# A nanobody against a DUF6504 protein, mutation by mutation

The target is a DUF6504 domain-containing protein from candidate phyla bacteria: MDKKEKFVSESITPVTGTFDTGAMARGEPGLPAQFVWRETKYSVTKILDKWKESSPCKSGGKEKYVRKHWYKIETKSGEIMNIYFERKSLPRGQRKIRWWLYSIIEE

The starting binder is a nanobody (VHH): QVQLQESGGGLVQAGGSLRLSCAASGSVTSLDIMGWYRQAPGKQRELVAVIEGGKTAYADSVKGRFTISRDNAKNTVYLQMDSLRPEDTAVYYCNAFRLTEDQWEYWGQGTQVTVSS

The two are predicted to dock like this:
Amino acid sequence: MDKKEKFVSESITPVTGTFDTGAMARGEPGLPAQFVWRETKYSVTKILDKWKESSPCKSGGKEKYVRKHWYKIETKSGEIMNIYFERKSLPRGQRKIRWWLYSIIEE
Amino acid sequence: QVQLQESGGGLVQAGGSLRLSCAASGSVTSLDIMGWYRQAPGKQRELVAVIEGGKTAYADSVKGRFTISRDNAKNTVYLQMDSLRPEDTAVYYCNAFRLTEDQWEYWGQGTQVTVSS
Repeated sequence: MDKKEKFVSESITPVTGTFDTGAMARGEPGLPAQFVWRETKYSVTKILDKWKESSPCKSGGKEKYVRKHWYKIETKSGEIMNIYFERKSLPRGQRKIRWWLYSIIEE
Repeated sequence: QVQLQESGGGLVQAGGSLRLSCAASGSVTSLDIMGWYRQAPGKQRELVAVIEGGKTAYADSVKGRFTISRDNAKNTVYLQMDSLRPEDTAVYYCNAFRLTEDQWEYWGQGTQVTVSS
């Protein structure tokens, strides 16, 4: 039977104090162990998979280069979620960062 | 906006100690994660230490010699550097993240640490 992927594409709010600082010391984003989505707190119990995505804006690769760090995770309540971290450069050297819930895998 | 101001760099002999400070100012609300990076001439910038809510992590090259700490009331992070070695010579940069609501990354201008043999 096919698994169903429900696309969400909404930001999530990491819970302060739950970041993986050890992963950060190794140069990773530091996946938060807890986050809030739509007013519900979720706890990460497993990282099932992780990968990086690079997406040049056009051939030649001279334009803005978007990098996402993907995580497939299992929550304490049993959800399987694909989430990612991105960092966007803004004018004047500012950087905005964001964690996103991309999709939920059902059944 | 948040501004980060490093201080405490300088020249020190091998085996010596230095304490770096980084004060955050401006539109300061809670900064969730703070840390120190360093960059030696001709090398890429590397993480040295990071702190979030009392949890700390260190690069292997400095573990046991450097200690990161934070005074939340002052929005200031410190790096105590002991048993310094010539290979610790670098510009040290303060870094901070605001990770609630809209998430932002901030950098200081850097402070030079030079360890002579």

The site has two neighboring parts. One is the target loop from Ile12 to Phe19 and the short helix carrying Thr21, Met24 and Ala25, met mostly by the binder's CDR1 and CDR2. The other is the positively charged target strand from Gln94 to Trp99, with Arg87 nearby, where CDR3 lies.

Numbering runs sequentially along each chain, with no antibody scheme. All structures and binding effects here are computed predictions, not experimental findings. Each step is made on the running best and compared with it.

## CDR2 beside the target helix

Step 1 puts tyrosine in place of Ala57, and predicted affinity falls. The binder's alanine rests against target Thr21, whereas the tyrosine variant cannot be placed on the target with confidence. A ring may be too large to fit so near the helix. Ala57 stays.

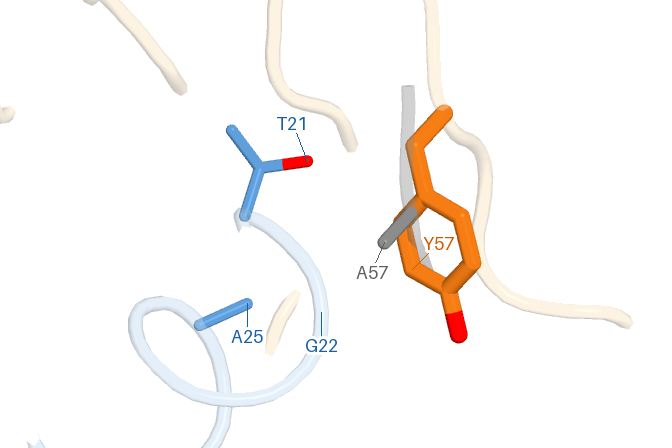
Tyrosine in place of Ala57 near target Thr21, Gly22 and Ala25, with the old side chain gray, the new one orange and target residues blue. Dashes in these pictures mark polar contacts in a single prediction; some don't hold up in repeat predictions, and the text doesn't count them.

Step 2, lysine in place of Ala57, also scores below the starting design and is dropped. Again no reliable pose replaces the contact with target Thr21. Lysine is flexible and charged where tyrosine is stiff and aromatic, so their size is the likeliest shared problem.

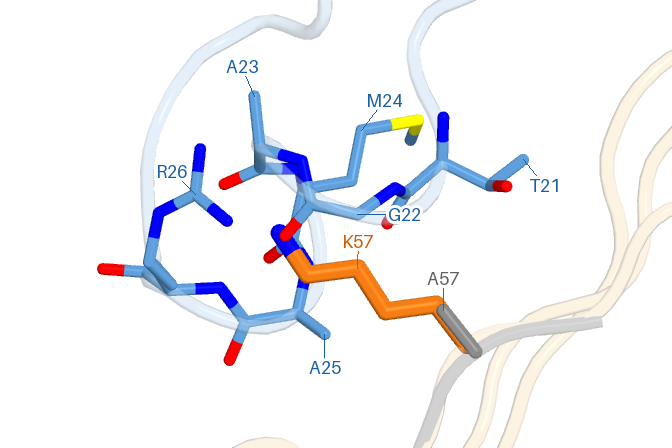
Lysine in place of Ala57, laid onto the earlier design's pose, with target Thr21 through Arg26.

## Around the target's Phe19 loop and helix

With threonine in place of CDR3's Leu99, step 3 is predicted to improve binding. Both side chains touch target Phe19, so the contacts do not explain why the smaller, more polar one is favored. Thr99 enters the running best.

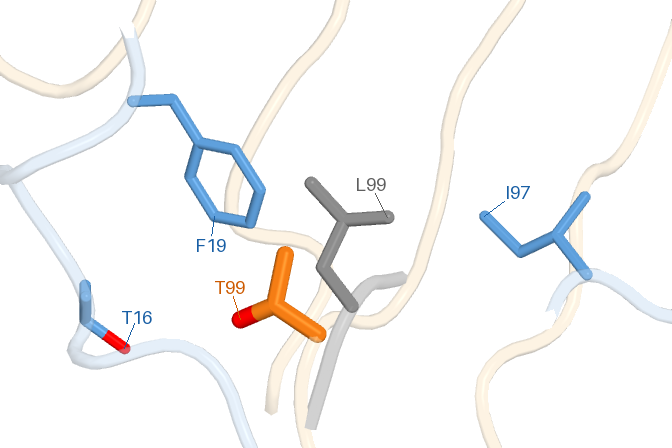
Threonine in place of Leu99, with target Thr16, Phe19 and Ile97.

Step 4 has aspartate in place of Glu52 in CDR2, and predicted affinity is about the same. Glutamate hydrogen-bonds to the backbone of target Gly17 and Phe19, and the shorter acid keeps those bonds and adds Thr18. Elsewhere, binder Thr99 gains contact with target Pro14 while binder Trp104 loses target Lys96. Either acid seems to suit this loop, and Glu52 is retained.

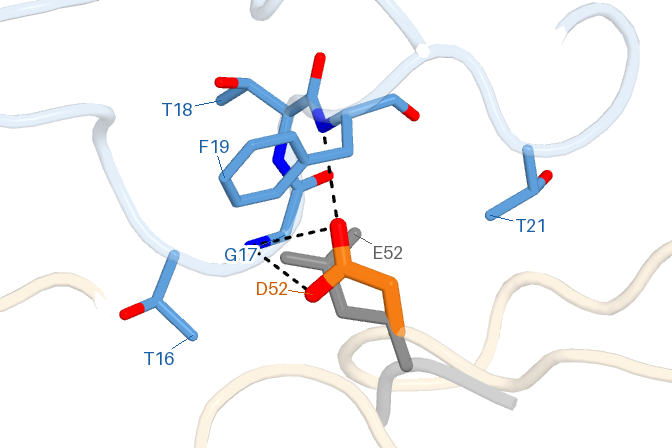
Aspartate in place of Glu52, with target Thr16 through Phe19 and Thr21.

Phenylalanine in place of Thr99, step 5, makes predicted binding stronger. Where threonine meets only target Phe19, the ring also reaches target Pro14, Ile97 and Trp99. It probably helps by filling a hydrophobic patch between the loop and the strand. Hydrophobicity alone is not the explanation, since leucine scores below threonine here. Phe99 is carried forward.

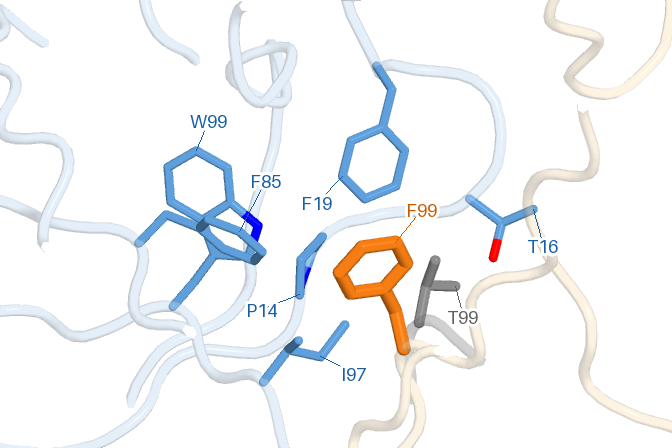
Phenylalanine in place of Thr99, among target Pro14, Phe19, Phe85, Ile97 and Trp99.

In step 6, arginine in place of Tyr58 leaves predicted affinity essentially unchanged. Old and new side chains alike only graze target Ala25, which suggests that this CDR2 position is too peripheral to matter much. Tyr58 remains.

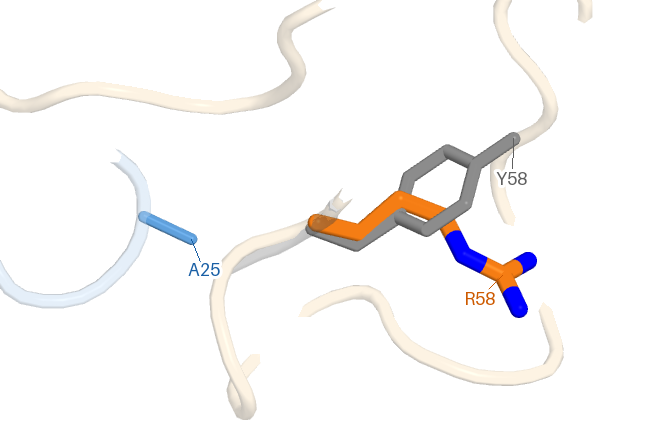
Arginine in place of Tyr58, near target Ala25.

Step 7 puts glycine in place of Ala57 and scores level with the running best. Without the methyl group, the residue only brushes target Thr21 and Ala25, but the backbone of binder Thr56 gains a hydrogen bond to Thr21. The two effects may cancel. Ala57 is kept, though the position evidently tolerates shrinking better than growing.

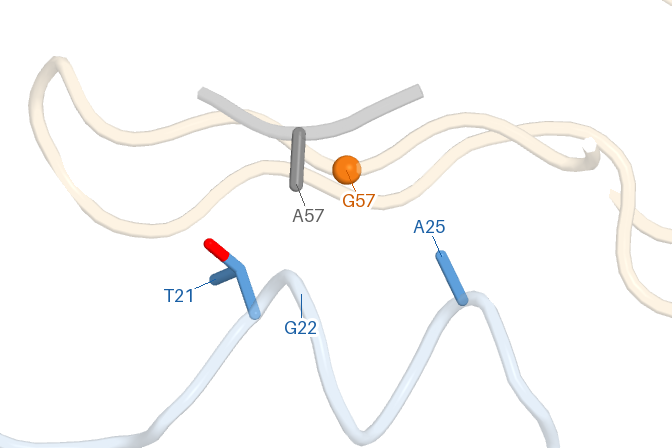
Glycine in place of Ala57, beside target Thr21, Gly22 and Ala25.

## The target strand and the adjoining loop

Isoleucine in place of Gln103 is step 8, and predicted affinity falls sharply. This CDR3 glutamine hydrogen-bonds to the backbone of target Ile12, pairs its own backbone with target Ile97, and lies against Ile97 and Arg98. With isoleucine, the arrangement of the complex becomes uncertain. A branched hydrocarbon cannot make the amide's hydrogen bonds, which is a plausible cause. The mutation is discarded.

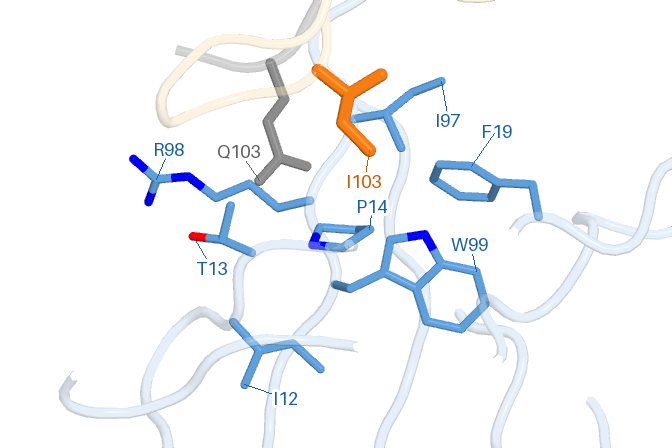
Isoleucine in place of Gln103, with target Ile12, Pro14, Ile97, Arg98 and Trp99.

Step 9, serine in place of Asp32 in CDR1, scores above the running best. The aspartate's hydrogen bond to target Thr16 gives way to simple packing against the same residue. A charged group is costly to strip of water, so that bond may not have repaid its cost. Ser32 is adopted.

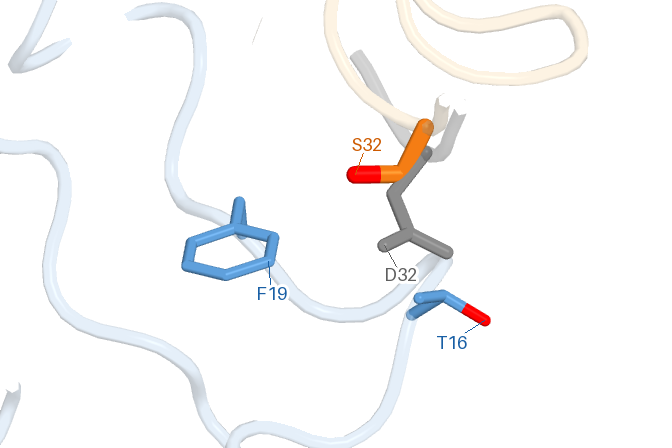
Serine in place of Asp32, with target Thr16 and Phe19.

For step 10, tyrosine in place of Glu52, predicted binding is much weaker. The ring spreads over target Thr16, Gly17, Phe19 and Thr21 and keeps a hydrogen bond to Gly17, but the one to the Phe19 backbone is gone. Binder Lys55 also loses its bonds to the loop, and Phe99 loses target Pro14. Extra packing and a new salt bridge from binder Asp102 to target Lys96 apparently cannot make up for the disrupted polar network. Glu52 stays.

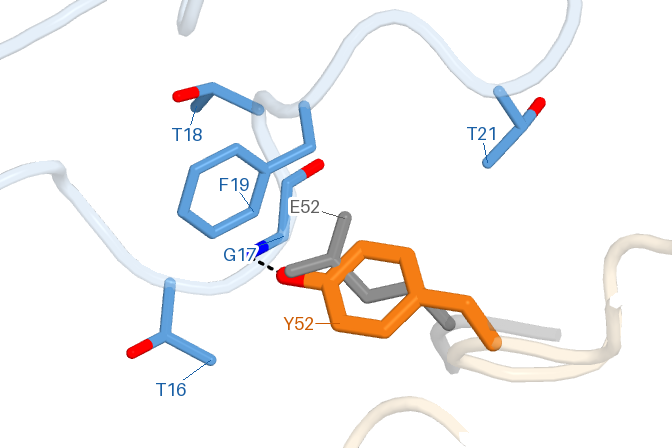
Tyrosine in place of Glu52, against target Thr16 through Phe19 and Thr21.

Step 11 places valine in place of CDR3's Glu105 and is predicted to impair binding severely. Valine preserves the backbone pairing with target Arg95 and the packing on Arg95 and Ile97, and binder Trp107 even gains a backbone hydrogen bond to target Gln94. What disappears is the salt bridge with target Arg87, making it the likely reason for the drop. The running best keeps Glu105.

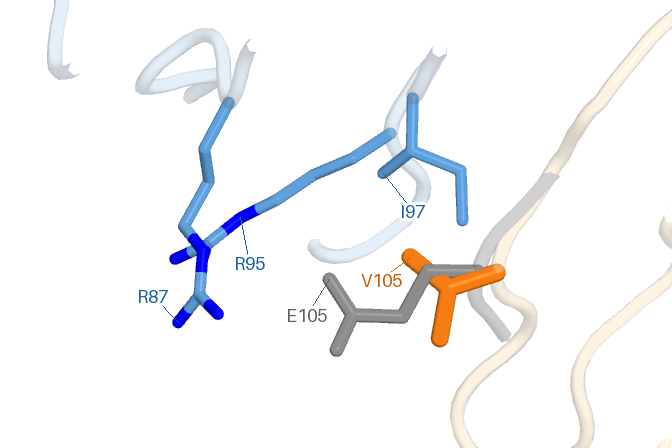
Valine in place of Glu105, with target Arg87, Arg95 and Ile97.

## CDR1 and CDR2 on the loop and helix

Step 12 combines proline in place of Ile33 with aspartate in place of Glu52, and predicted affinity rises substantially. Proline sits on target Phe19 and Met24, as isoleucine does, while aspartate again adds Thr18 to the backbone groups it bonds. Binder Lys55 loses its bond to target Gly17, and binder Phe97 its contact with Met24.

Aspartate alone is neutral in step 4, which hints that proline matters, perhaps by stiffening CDR1. That comparison uses an earlier design, however, and proline is never tested alone, so the gain belongs to the pair. Both are carried forward.

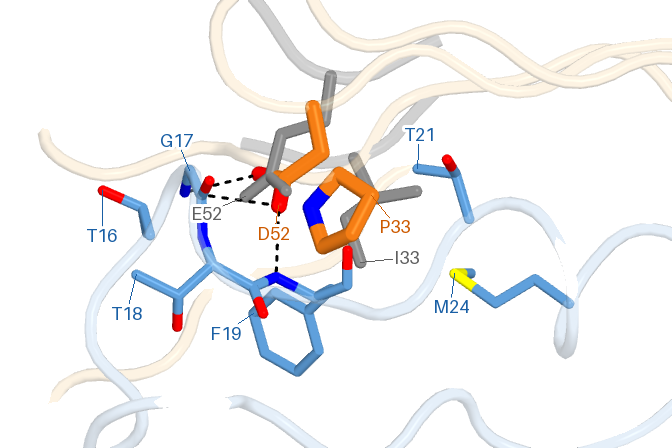
Proline in place of Ile33 and aspartate in place of Glu52, with target Thr16 through Phe19, Thr21 and Met24.

Glycine in place of Ala57 together with glutamine in place of binder Arg98 makes step 13, with no appreciable change in predicted binding. Glycine again trades close packing on target Thr21 for a backbone hydrogen bond from binder Thr56. Neither arginine nor glutamine at binder position 98 touches the target consistently. Neither mutation is kept.

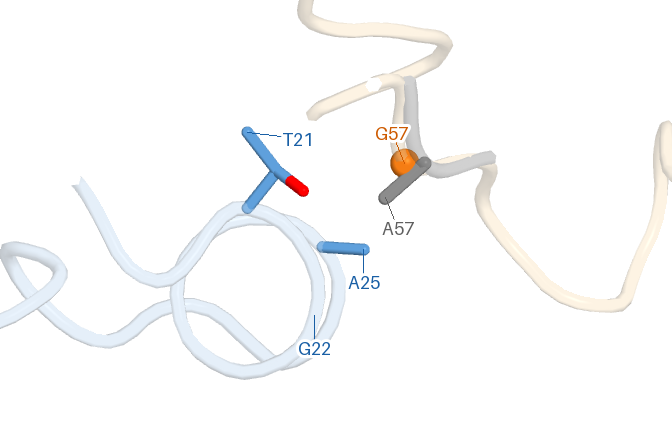
Glycine in place of Ala57, with target Thr21, Gly22 and Ala25.

Step 14 is glycine in place of Ala57 by itself, and it scores on a par with the running best. The same exchange of contacts at target Thr21 appears. Since the result matches step 13, the glutamine there probably has little effect of its own. Ala57 remains.

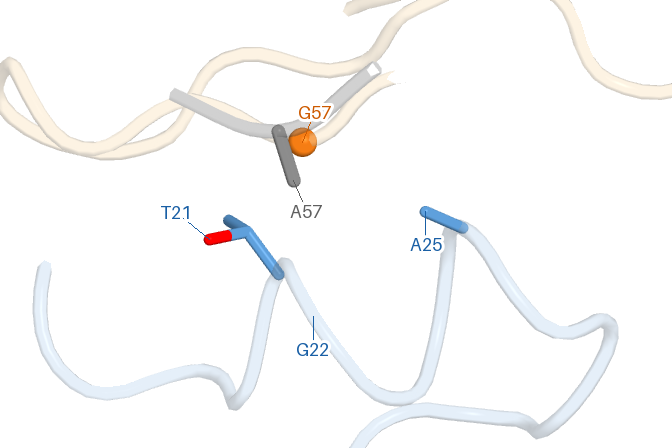
Glycine in place of Ala57, facing target Thr21, Gly22 and Ala25.

## CDR3 along the target strand

In step 15, leucine in place of Pro33 and aspartate in place of Glu105 together score far below the running best. Leucine keeps the contacts with target Phe19 and Met24. Aspartate still touches target Ile97 but has neither the salt bridge with Arg87 nor the backbone bond to Arg95. Binder Gln103 also comes away from Ile97 and Phe99 from target Trp99, although binder Lys55 regains target Gly17.

The shorter acid may fail to reach Arg87, which would fit the valine result, but losing the proline could also contribute. The effects cannot be separated, and both mutations are dropped.

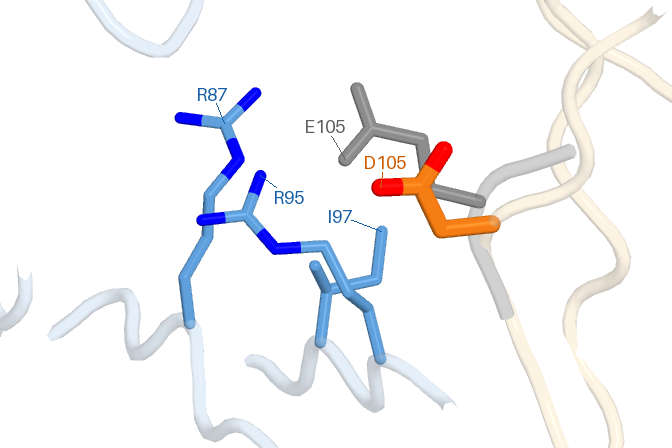
Aspartate in place of Glu105, with target Arg87, Arg95 and Ile97.

Asparagine in place of Tyr106, step 16, lowers predicted affinity. The tyrosine leans on target Gln94, whereas asparagine finds no lasting partner. Farther along CDR3, Phe99 loses target Ile97 and Trp99, and Glu101 loses its backbone bond to target Arg98. The ring may therefore help to position the whole loop. Tyr106 stays.

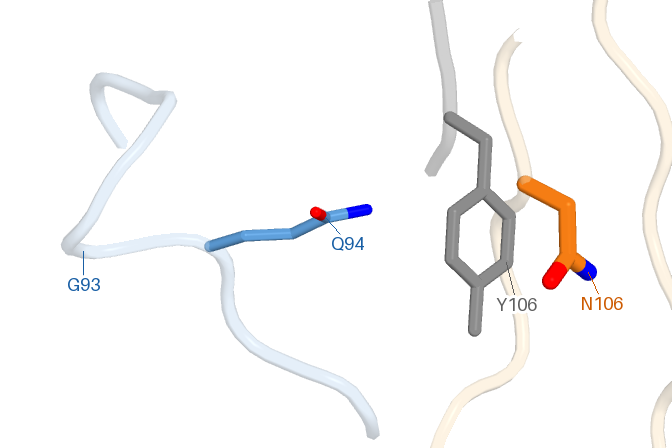
Asparagine in place of Tyr106, near target Gly93 and Gln94.

With leucine in place of binder Phe97 in step 17, predicted binding is neither clearly stronger nor weaker. Both residues pack against target Ile97, suggesting that this contact does not need an aromatic ring. Phe97 is retained.

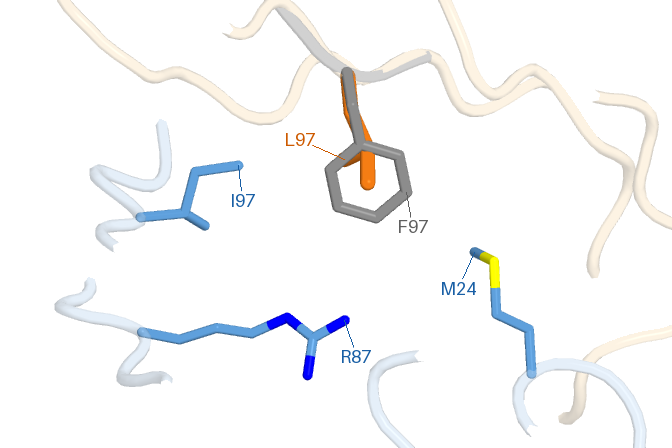
Leucine in place of binder Phe97, with target Met24, Arg87 and Ile97.

## CDR2 at the target loop backbone

Step 18 puts serine in place of Asp52, and predicted affinity falls steeply. Aspartate's hydrogen bonds to the backbone of target Gly17, Thr18 and Phe19 all vanish, leaving serine in only glancing contact with the site. Binder Ser32 loses target Thr16 as well. Both acids work here while tyrosine and serine do poorly, so the loop likely wants a carboxylate to accept bonds from its backbone NH groups. Asp52 stays.

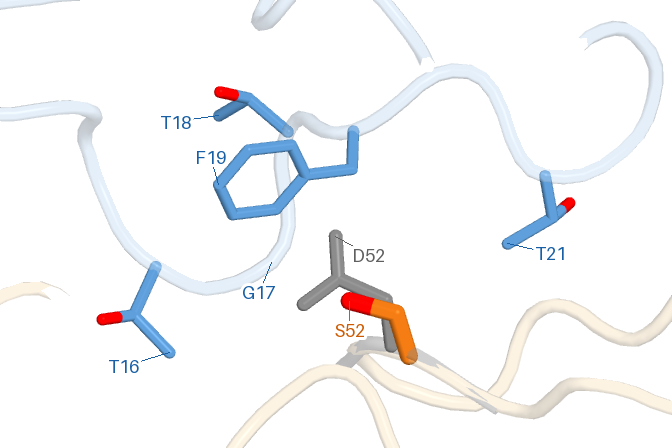
Serine in place of Asp52, with target Thr16 through Phe19 and Thr21.

## What this target wants from a binder

The best design overall comes from step 12 and differs from the start by Ser32, Pro33, Asp52 and Phe99. It scores far above the starting nanobody, and its interface is predicted with confidence.

Its sequence is: QVQLQESGGGLVQAGGSLRLSCAASGSVTSLSPMGWYRQAPGKQRELVAVIDGGKTAYADSVKGRFTISRDNAKNTVYLQMDSLRPEDTAVYYCNAFRFTEDQWEYWGQGTQVTVSS

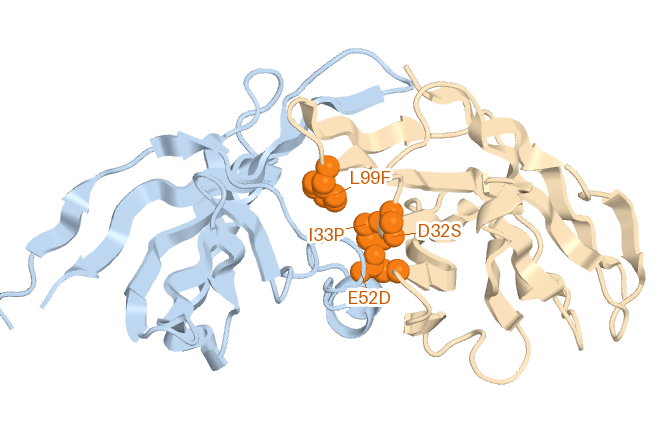
The final complex, with the target pale blue, the binder pale orange and the side chains that differ from the start as orange spheres.

At the target loop, the predictions favor an acid at binder position 52, facing the backbone of Gly17 to Phe19. They favor phenylalanine at binder position 99, spanning target Pro14, Phe19, Ile97 and Trp99, and serine over aspartate at position 32. Pro33, on target Phe19 and Met24, is favored in combination with Asp52. Position 57, beside target Thr21, is best kept to alanine or glycine.

Along the target strand, the predictions favor Gln103 for its hydrogen bonds, Glu105 for its salt bridge with target Arg87, and Tyr106 against target Gln94. Binder position 97 accepts phenylalanine or leucine, and positions 58 and 98 tolerate the changes tried. Binder Asp102 and Trp104 also contact this strand but are never varied.

The changes to avoid are large side chains at position 57, loss of the acid at 52, branched hydrophobic residues at 103 or 105, and a small polar residue at 106, all of which are predicted to weaken binding.